# Mutating a nanobody against RimO

The target is the MTTase N-terminal domain of ribosomal protein uS12 methylthiotransferase RimO from Syntrophobacter fumaroxidans.

Target sequence: KSAALVSLGCAKNLVDSESMVSQLIELGYEMTPEVSQAALILVNTCGFLESAVRESIDTVLQLAGYKASGSCEKLVVAGCMVQRYGKKLLGLLPEVDLFLGTSHCHALKSFIRDHEA

Starting nanobody, numbered sequentially along the chain: EVQLVESGGGVVQPGGSLRLSCAASGFTSGIGPSYWYRQAAGIERELIASIWSSGSTYYVKSVKGRFTISRDNSENTMYLQMNSLRAEDTGLYYCAKVQPTPTRSRPYIITVYMYWGQGTLVTVSS

Backbone model:
């Protein structure tokens, strides 16, 4: 089973993305740059400025299309946008299976295991 | 030009030891998560150990306590020390690394690509 990372924004996001990628690998995913072919898509969002939030939302909506037209079974959205906006995102982004703020990125593996159970 | 080359495989008796090496070249970062996998005949390859950027390690139950993953960042080399080897440890051993890869869009979007070595064979045989 394959997973793809889409990481938006800054160097800080890269550190969190590396942690989350390692957790996906420990769950048995192999990473692919081919987002349309991935069974899990992880989006690490930026939320520092309103323009970054808008771009993050647009990106998530675009990737959600792969649940219908691609191989995506699970869409996970993490990072600064989630940390800042929390529950406000649920209605806006209904295709997302799991939201993780920056404070919870270290626990991605446990959240995915609970969701799959 | 990204390349991973494993070495150190061979034939060893049960209870013996081997040290595998994985030399990395062409990566934009010499420090990042790195992985050892193994593949026994007729089975899909499986993760057996990982080492994170922080130095934290993970091991599957079947090797924990017997195998130790480590790295030398100055030489871009990762190691797997395998002790107390058993017949079921026989297989082709791969190292793997992930590399962040820019997509050249605006804003800057990064994905990751997973790179694999060709493998080194370990045979544990009495």
């Amino acid at each position: 089973k394959s997973a793809a990372l889409v990481s938006l924004g800054c160097a800080k996001n890269l550190v969190d993305s590396e942690s989350m990628v390692s957790q996906l690998i420990e769950l048995g995913y192999e990473m692919t740059p081919e987002v349309s072919q991935a069974a899990l898509i992880l989006v690490n969002t930026c939320g520092f400025l309103e323009s970054a939030v808008r771009e993050s939302i647009d990106t998530v909506l675009q990737l959600a299309g792969y649940k219908a037209s691609g191989s995506c079974e699970k869409l996970v959205v993490a990072g600064c946008m989630v940390q800042r906006y929390g529950k406000k995102l649920l209605g806006l982004l209904p295709e997302v299976d799991l939201f993780l703020g920056t404070s919870h990125c270290h626990a991605l593996k446990s959240f995915i295991r609970d969701h799959e159970a | 030009e990204v390349q991973l080359v494993e070495s150190g495989g061979g034939v060893v008796q049960p209870g013996g030891s081997l040290r595998l090496s994985c030399a990395a070249s062409g990566f934009t970062s010499g420090i990042g998560p790195s992985y050892w996998y193994r593949q026994a005949a007729g089975i899909e390859r499986e993760l057996i150990a990982s080492i994170w950027s922080s130095g934290s390690t993970y091991y599957v139950k079947s090797v924990k306590g017997r195998f130790t993953i480590s790295r030398d960042n100055s030489e871009n080399t990762m190691y797997l020390q395998m002790n107390s080897l058993r017949a079921e440890d026989t297989g082709l051993y791969y190292c793997a690394k992930v590399q962040p890869t820019p997509t050249r869009s605006r804003p800057y979007i990064i994905t990751v690509y997973m790179y694999w070595g060709q493998g080194t064979l370990v045979t544990v045989s009495s």

All structures and binding effects here are computed rather than measured.

## Tyr108Arg

Q: What happens when Tyr108, in the binder's CDR3 loop, becomes arginine?

A: The variant is a better predicted binder and becomes the incumbent, the design on which further mutations are made. The tyrosine only grazes target Ser7, Leu8 and Gly9, whereas the arginine forms a salt bridge with target Glu55. This new polar contact probably outweighs the loss of packing between binder Pro100 and target Leu14.

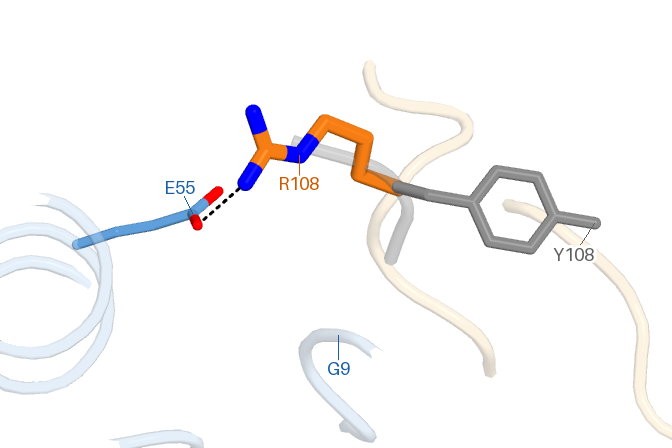
Tyr108Arg with target Gly9 and Glu55, showing the old side chain in gray, the new one in orange and target residues in blue. These views use one predicted model apiece and draw its polar contacts as dashes; the text follows the consensus of the predictions, so the two can differ.

## Val112Leu

Q: How does leucine, one carbon larger, fare in place of Val112 in CDR3?

A: It brings a large predicted loss, so valine stays. Val112 rests against a hydrophobic patch formed by target Leu5, Val21 and Met31. The leucine variant has no reliable modelled placement to inspect, but the result suggests that size and shape matter here as well as hydrophobicity.

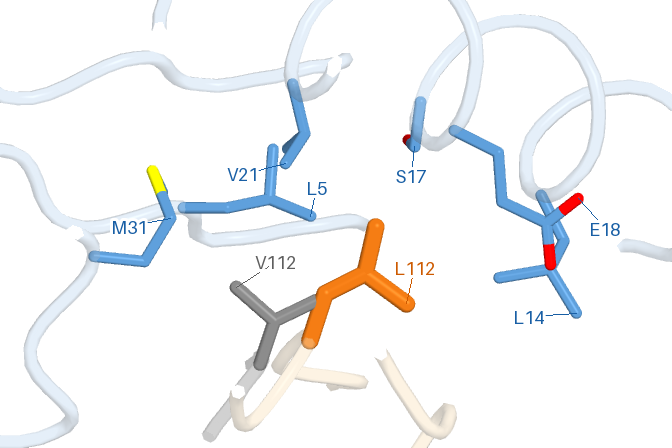
Val112Leu with target Leu5, Leu14, Ser17, Glu18, Val21 and Met31.

## Thr111His

Q: Next door in CDR3, what does exchanging Thr111 for histidine do?

A: The variant underperforms badly in silico and is dropped. Threonine hydrogen-bonds to the backbone of target Leu5 and lies against target Pro33. Histidine trades both for contact with target Val6, perhaps because its ring cannot meet the target strand as a small hydroxyl does.

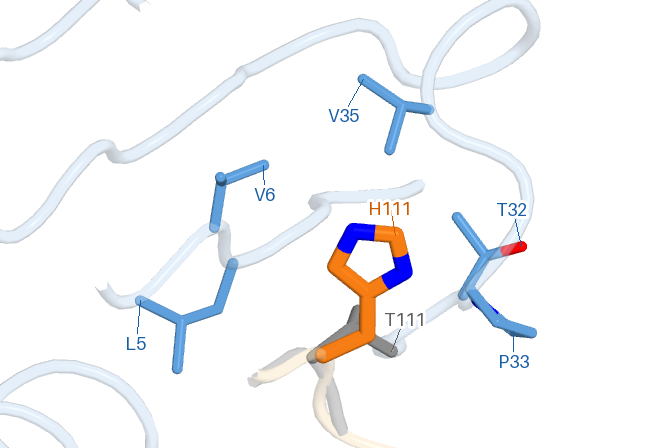
Thr111His with target Leu5, Val6, Thr32, Pro33 and Val35.

## Ser50Asn/Val112Glu

Q: What follows from asparagine at position 50 in CDR2 together with glutamate at 112?

A: The predicted effect is strongly negative, and neither mutation is kept. In the incumbent, Ser50 hydrogen-bonds to target Glu26 and Val112 covers the hydrophobic patch. The variant cannot be placed with confidence. Burying a charge against that patch is a plausible cost, although the two mutations are not separated.

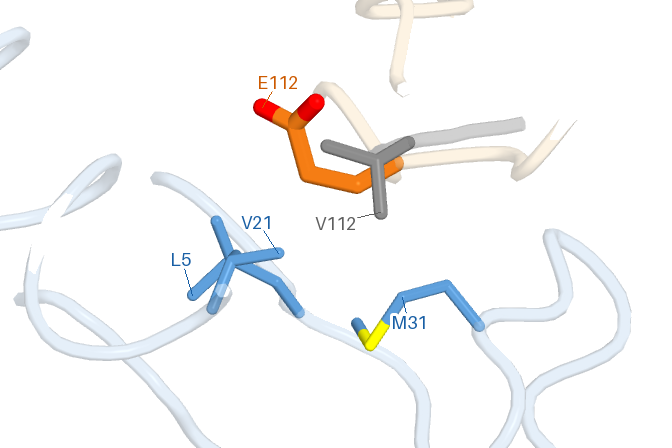
Val112Glu with target Leu5, Val21 and Met31.

## Pro33Ser/Trp52Leu

Q: Suppose Pro33 in CDR1 becomes serine and Trp52 in CDR2 becomes leucine. What is the effect?

A: This pair outperforms the incumbent in silico and replaces it. Ser33 retains the proline's contact with target Glu18 and adds a backbone hydrogen bond to it; unlike proline, serine has a backbone NH to donate.

Trp52 touches target Ser19, Ser22 and Gln23 and hydrogen-bonds to Glu26, while Leu52 keeps only Ser22. Binder Ser50 also loses its bond to target Glu26. The new backbone bond may compensate, but neither mutation can be credited alone.

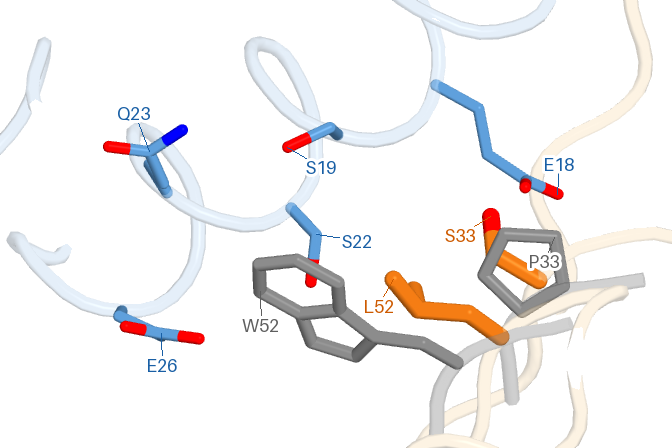
Trp52Leu and Pro33Ser with target Glu18, Ser19, Ser22, Gln23 and Glu26.

## Thr111Gly

Q: What if binder Thr111 becomes glycine, which has no side chain?

A: The result is a poorer predicted binder, and threonine remains. Glycine merely brushes target Leu5, giving up the hydrogen bond there and the contact with target Pro33. Binder Met114 also parts from target Glu30. Together with the histidine result, this suggests that threonine's compact, hydrogen-bonding side chain suits the site.

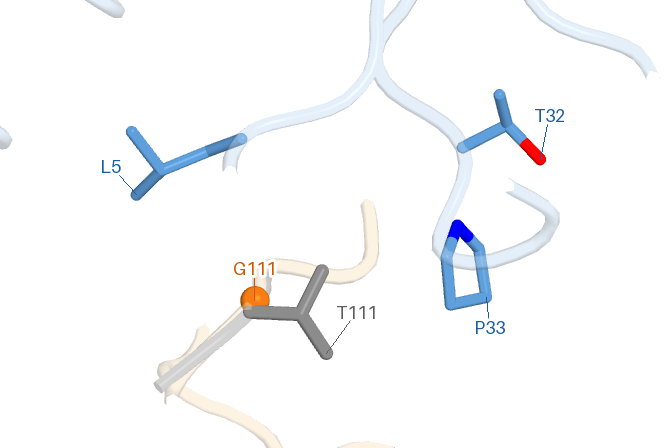
Thr111Gly with target Leu5, Thr32 and Pro33.

## Arg106Asn

Q: How does the design respond when Arg106 in CDR3 becomes asparagine?

A: Predicted binding is about the same, so the incumbent stands. Arginine hydrogen-bonds to target Gln62, whereas the shorter asparagine makes only glancing contact with target Glu55. The Gln62 bond appears to contribute little.

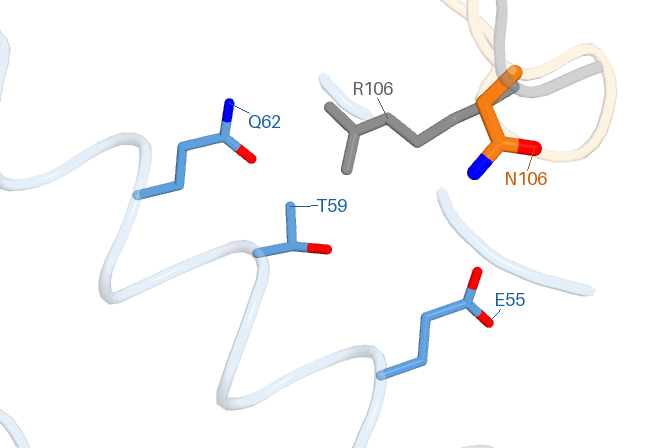
Arg106Asn with target Glu55, Thr59 and Gln62.

## Ser50Gln

Q: What comes of lengthening Ser50 in CDR2 to glutamine?

A: A predicted loss follows, and serine is retained. In the incumbent, Ser50 hardly reaches target Ser22, while glutamine makes a hydrogen bond to target Glu26. The contacts do not explain the loss, a reminder that an added hydrogen bond need not be a net benefit.

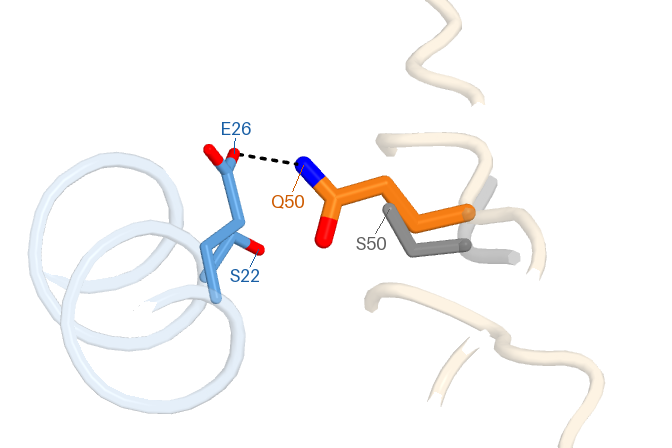
Ser50Gln with target Ser22 and Glu26.

## Tyr35Lys/Leu52Thr/Arg106Asn

Q: With one mutation in each CDR, how do lysine at 35, threonine at 52 and asparagine at 106 fare together?

A: They make a far poorer predicted binder and are discarded. In the incumbent, Tyr35 lies against target Ile25, Leu52 meets target Ser22 and Arg106 bonds to target Gln62. No dependable complex emerges for the variant. Since Arg106Asn alone is neutral, suspicion falls on the other two, which put charged or polar groups where a ring and a hydrophobic side chain provide packing.

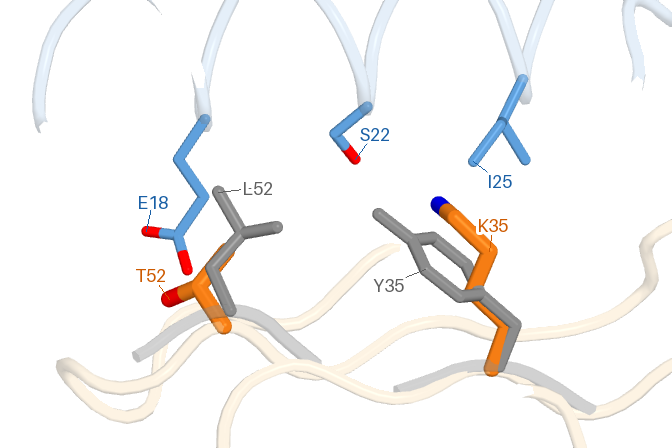
Tyr35Lys and Leu52Thr, overlaid on the earlier design's pose, with target Glu18, Ser22 and Ile25.

## Gln99Leu/Pro100Leu/Ile110Val

Q: Within CDR3, what happens when Gln99 and Pro100 both become leucine and Ile110 becomes valine?

A: The predicted effect is positive, and all three mutations enter the incumbent. Pro100 has no persistent target contact, but Leu100 nestles against target Leu5, Leu14, Ser17 and Glu18. Position 99 has no lasting partner before or after. Val110 preserves the isoleucine's backbone pairing with target Ser7 and its contact with Leu14.

Elsewhere, binder Ile31 gains contact with target Leu14 and Glu18, and binder Leu52 with Glu18. Binder Ser33 loses its backbone bond to Glu18, and Met114 leaves target Ile25. The packing of Leu100 is the likeliest source of the gain, though it is not tested alone.

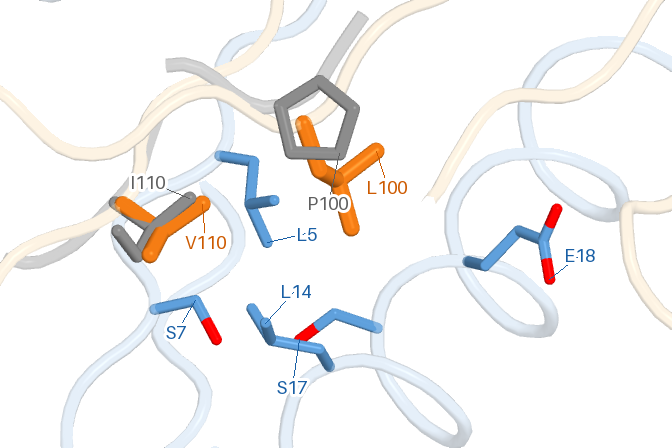
Ile110Val and Pro100Leu with target Leu5, Ser7, Leu14, Ser17 and Glu18.

## Ile31Ser/Arg108Asn

Q: What do two small polar residues do, serine for Ile31 in CDR1 and asparagine for Arg108?

A: The variant roughly ties in silico and is not adopted. Ser31 lacks the isoleucine's contacts with target Leu14 and Glu18, and Asn108 replaces the salt bridge to target Glu55 with a hydrogen bond. Unless the effects cancel, Ile31 seems dispensable and a neutral partner seems enough for Glu55.

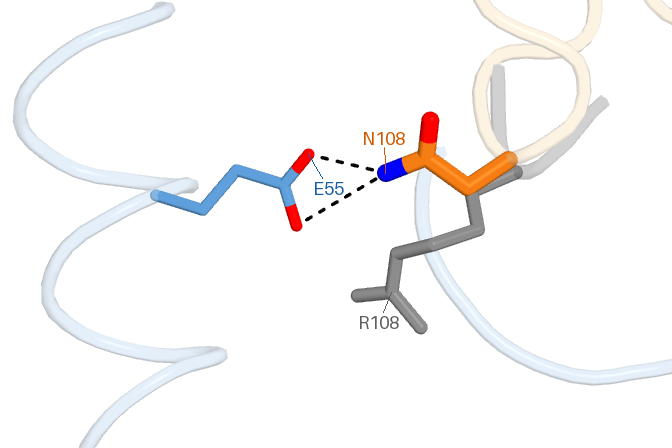
Arg108Asn with target Glu55.

## Val98Ile

Q: At the base of CDR3, what does enlarging Val98 to isoleucine change?

A: The predicted effect is about neutral, and valine stays. Valine skims target Val21 and Ile25, while isoleucine settles against Val21. Binder Ser33 swaps packing for a hydrogen bond with target Glu18, binder Tyr35 bonds to target Ser22, and Met114 regains target Ile25. These additions bring no clear predicted benefit, which the contacts leave unexplained.

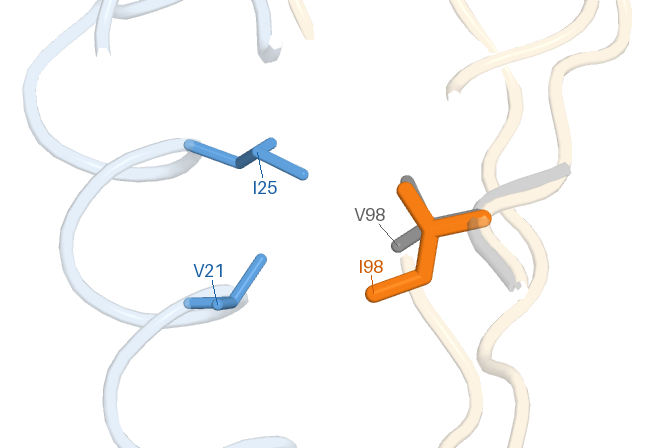
Val98Ile with target Val21 and Ile25.

## Tyr35His/Val98Leu/Leu100Val

Q: How does the binder fare with histidine at 35, leucine at 98 and valine at 100?

A: It suffers a large predicted loss, leaving the incumbent in place. The variant has no trustworthy modelled pose. Valine may be too short to span target Leu5, Leu14, Ser17 and Glu18 as Leu100 does, and histidine may cover target Ile25 less well than tyrosine. Leucine could also fit poorly where Val98 skims target Val21 and Ile25. These possibilities cannot be separated.

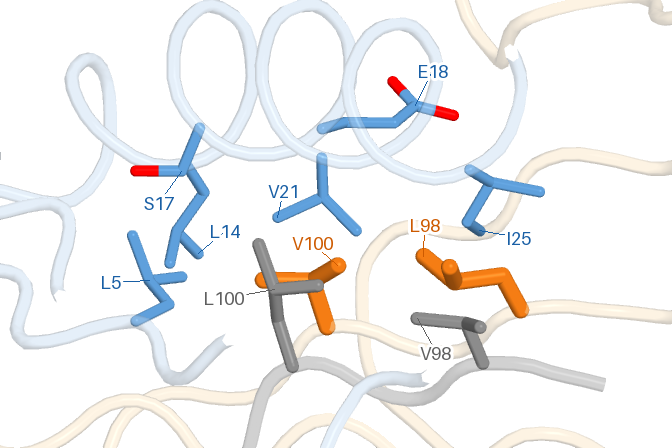
Leu100Val and Val98Leu with target Leu5, Leu14, Ser17, Glu18, Val21 and Ile25.

## Tyr35Arg/Arg108Lys

Q: What results when binder Tyr35 becomes arginine and Arg108 becomes lysine?

A: This variant underperforms by a wide margin in silico and is set aside. Arg35 touches and hydrogen-bonds to target Ser22 instead of covering Ile25. Lys108 pairs its backbone with that of target Ser7 and, despite its charge, makes no salt bridge to Glu55.

The whole binder shifts. Its Ile109 gains target Pro33 and Val35, and its Val110 gains target Leu5, but Ile31 leaves target Leu14 and Glu18, and framework Arg45 loses its salt bridge to target Glu30. The rearrangement probably underlies the loss, and either mutation could drive it.

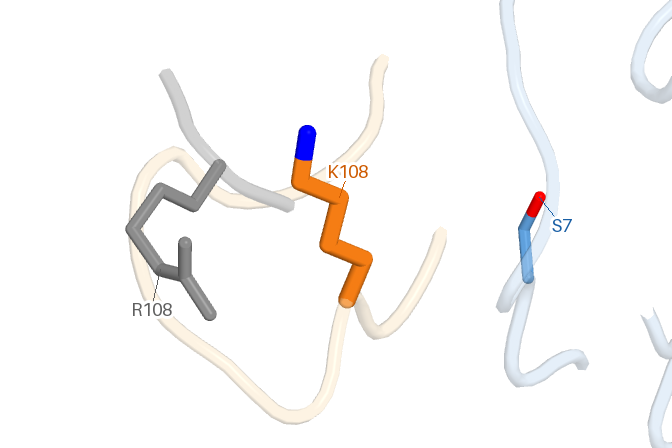
Arg108Lys with target Ser7, the old binder overlaid on the new pose.

## Ser53Asp

Q: What is the effect of aspartate in place of Ser53 in CDR2?

A: There is no clear predicted gain or loss, so serine is kept. Ser53 hydrogen-bonds to target Glu18 through both backbone and side chain, and aspartate retains only the backbone bond. The hydroxyl therefore looks optional, even when an acidic group replaces it beside the glutamate.

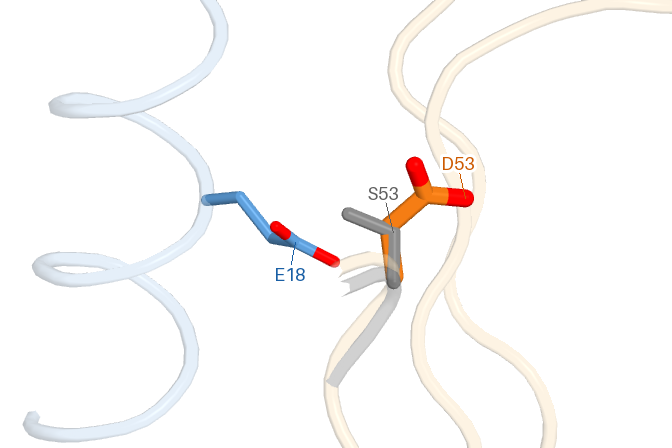
Ser53Asp with target Glu18.

## Val110Ile

Q: What happens if binder Val110 returns to isoleucine?

A: The two designs perform about equally in silico, and the incumbent keeps valine. Both residues pair with the backbone of target Ser7 and touch Leu14. Isoleucine adds packing against Ser7, and binder Arg108 gains a backbone bond with target Gly9. The tie suggests that the earlier gain from Gln99Leu/Pro100Leu/Ile110Val owes little to position 110.

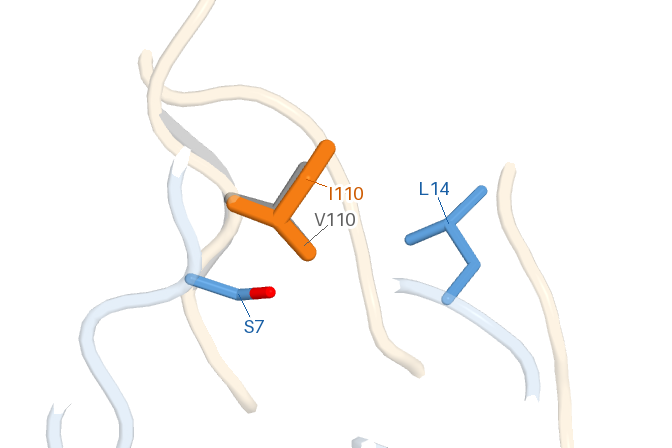
Val110Ile with target Ser7 and Leu14.

## Ser33Pro/Leu100Ile/Arg108Tyr

Q: How does restoring the binder's original Pro33 and Tyr108 combine with isoleucine at 100?

A: The predicted effect is sharply negative, and the incumbent holds. Pro33 touches target Ser22 as well as Glu18. Ile100 keeps target Glu18 and gains Val21, but gives up Leu5, Leu14 and Ser17. Tyr108 only grazes target Val6, Leu8 and Glu55, with no salt bridge.

Although binder Tyr35 gains a bond to target Ser22, Arg45 loses target Glu30, and Val110 loses both target Ser7 and Leu14. A loosened CDR3 is a plausible cause, but no single mutation can be blamed.

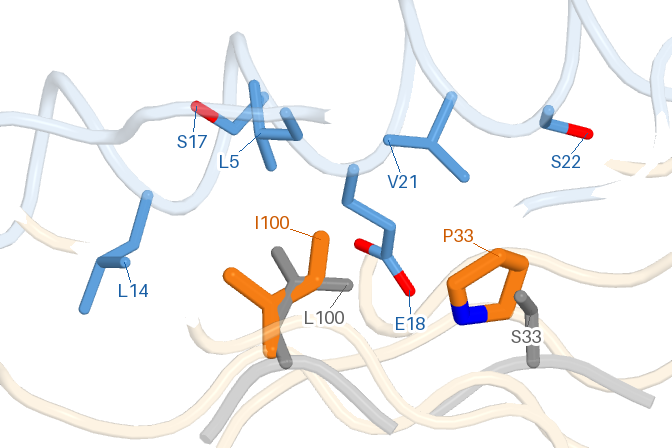
Leu100Ile and Ser33Pro with target Leu5, Leu14, Ser17, Glu18, Val21 and Ser22.

## Pro33Ser/Trp52Leu/Gln99Leu/Pro100Leu/Tyr108Arg/Ile110Val

The best design overall carries these six mutations. It is a far better predicted binder than the starting nanobody, and its interface is modelled with confidence.

Final sequence: EVQLVESGGGVVQPGGSLRLSCAASGFTSGIGSSYWYRQAAGIERELIASILSSGSTYYVKSVKGRFTISRDNSENTMYLQMNSLRAEDTGLYYCAKVLLTPTRSRPRIVTVYMYWGQGTLVTVSS

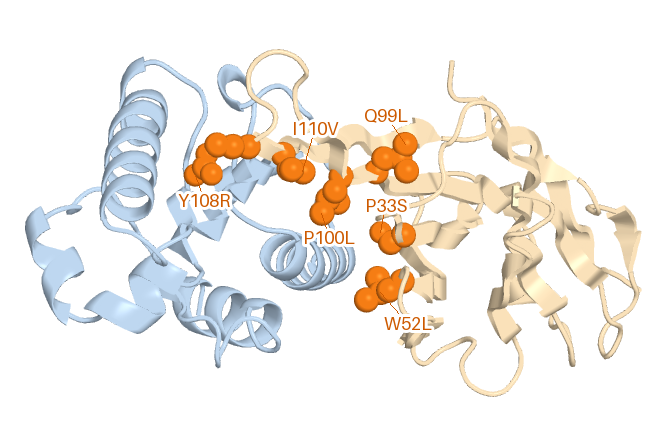
The final complex, with the target in pale blue, the binder in pale orange and side chains that differ from the start as orange spheres.

## What this target wants from a binder

The predictions favor a CDR3 with closely fitted hydrophobic side chains: leucine at 100 against target Leu5, Leu14, Ser17 and Glu18, and valine at 112 against target Leu5 and Met31. Either valine or isoleucine serves at 110, whose backbone pairs with target Ser7. Position 108 appears to need a polar side chain that engages target Glu55, such as arginine or perhaps asparagine. Threonine is preferred at 111, although its earlier contacts are not evident in the final complex.

Around this core, the favored design meets target Glu18 with Ser33, Leu52 and Ser53. It covers target Ile25 and Glu26 with Tyr35, Leu47 and Tyr58, and holds target Glu30 with Arg45, Met114 and Trp116, though of these six binder residues only Tyr35 is varied. Binder positions 31, 53, 98 and 106 each tolerate at least one substitution.

The predictions argue against leucine at 112, histidine or glycine at 111, and glutamine at 50. On the weaker evidence of combined mutations, they also discourage glutamate at 112, valine or isoleucine at 100, and replacing Tyr35 with lysine, arginine or histidine.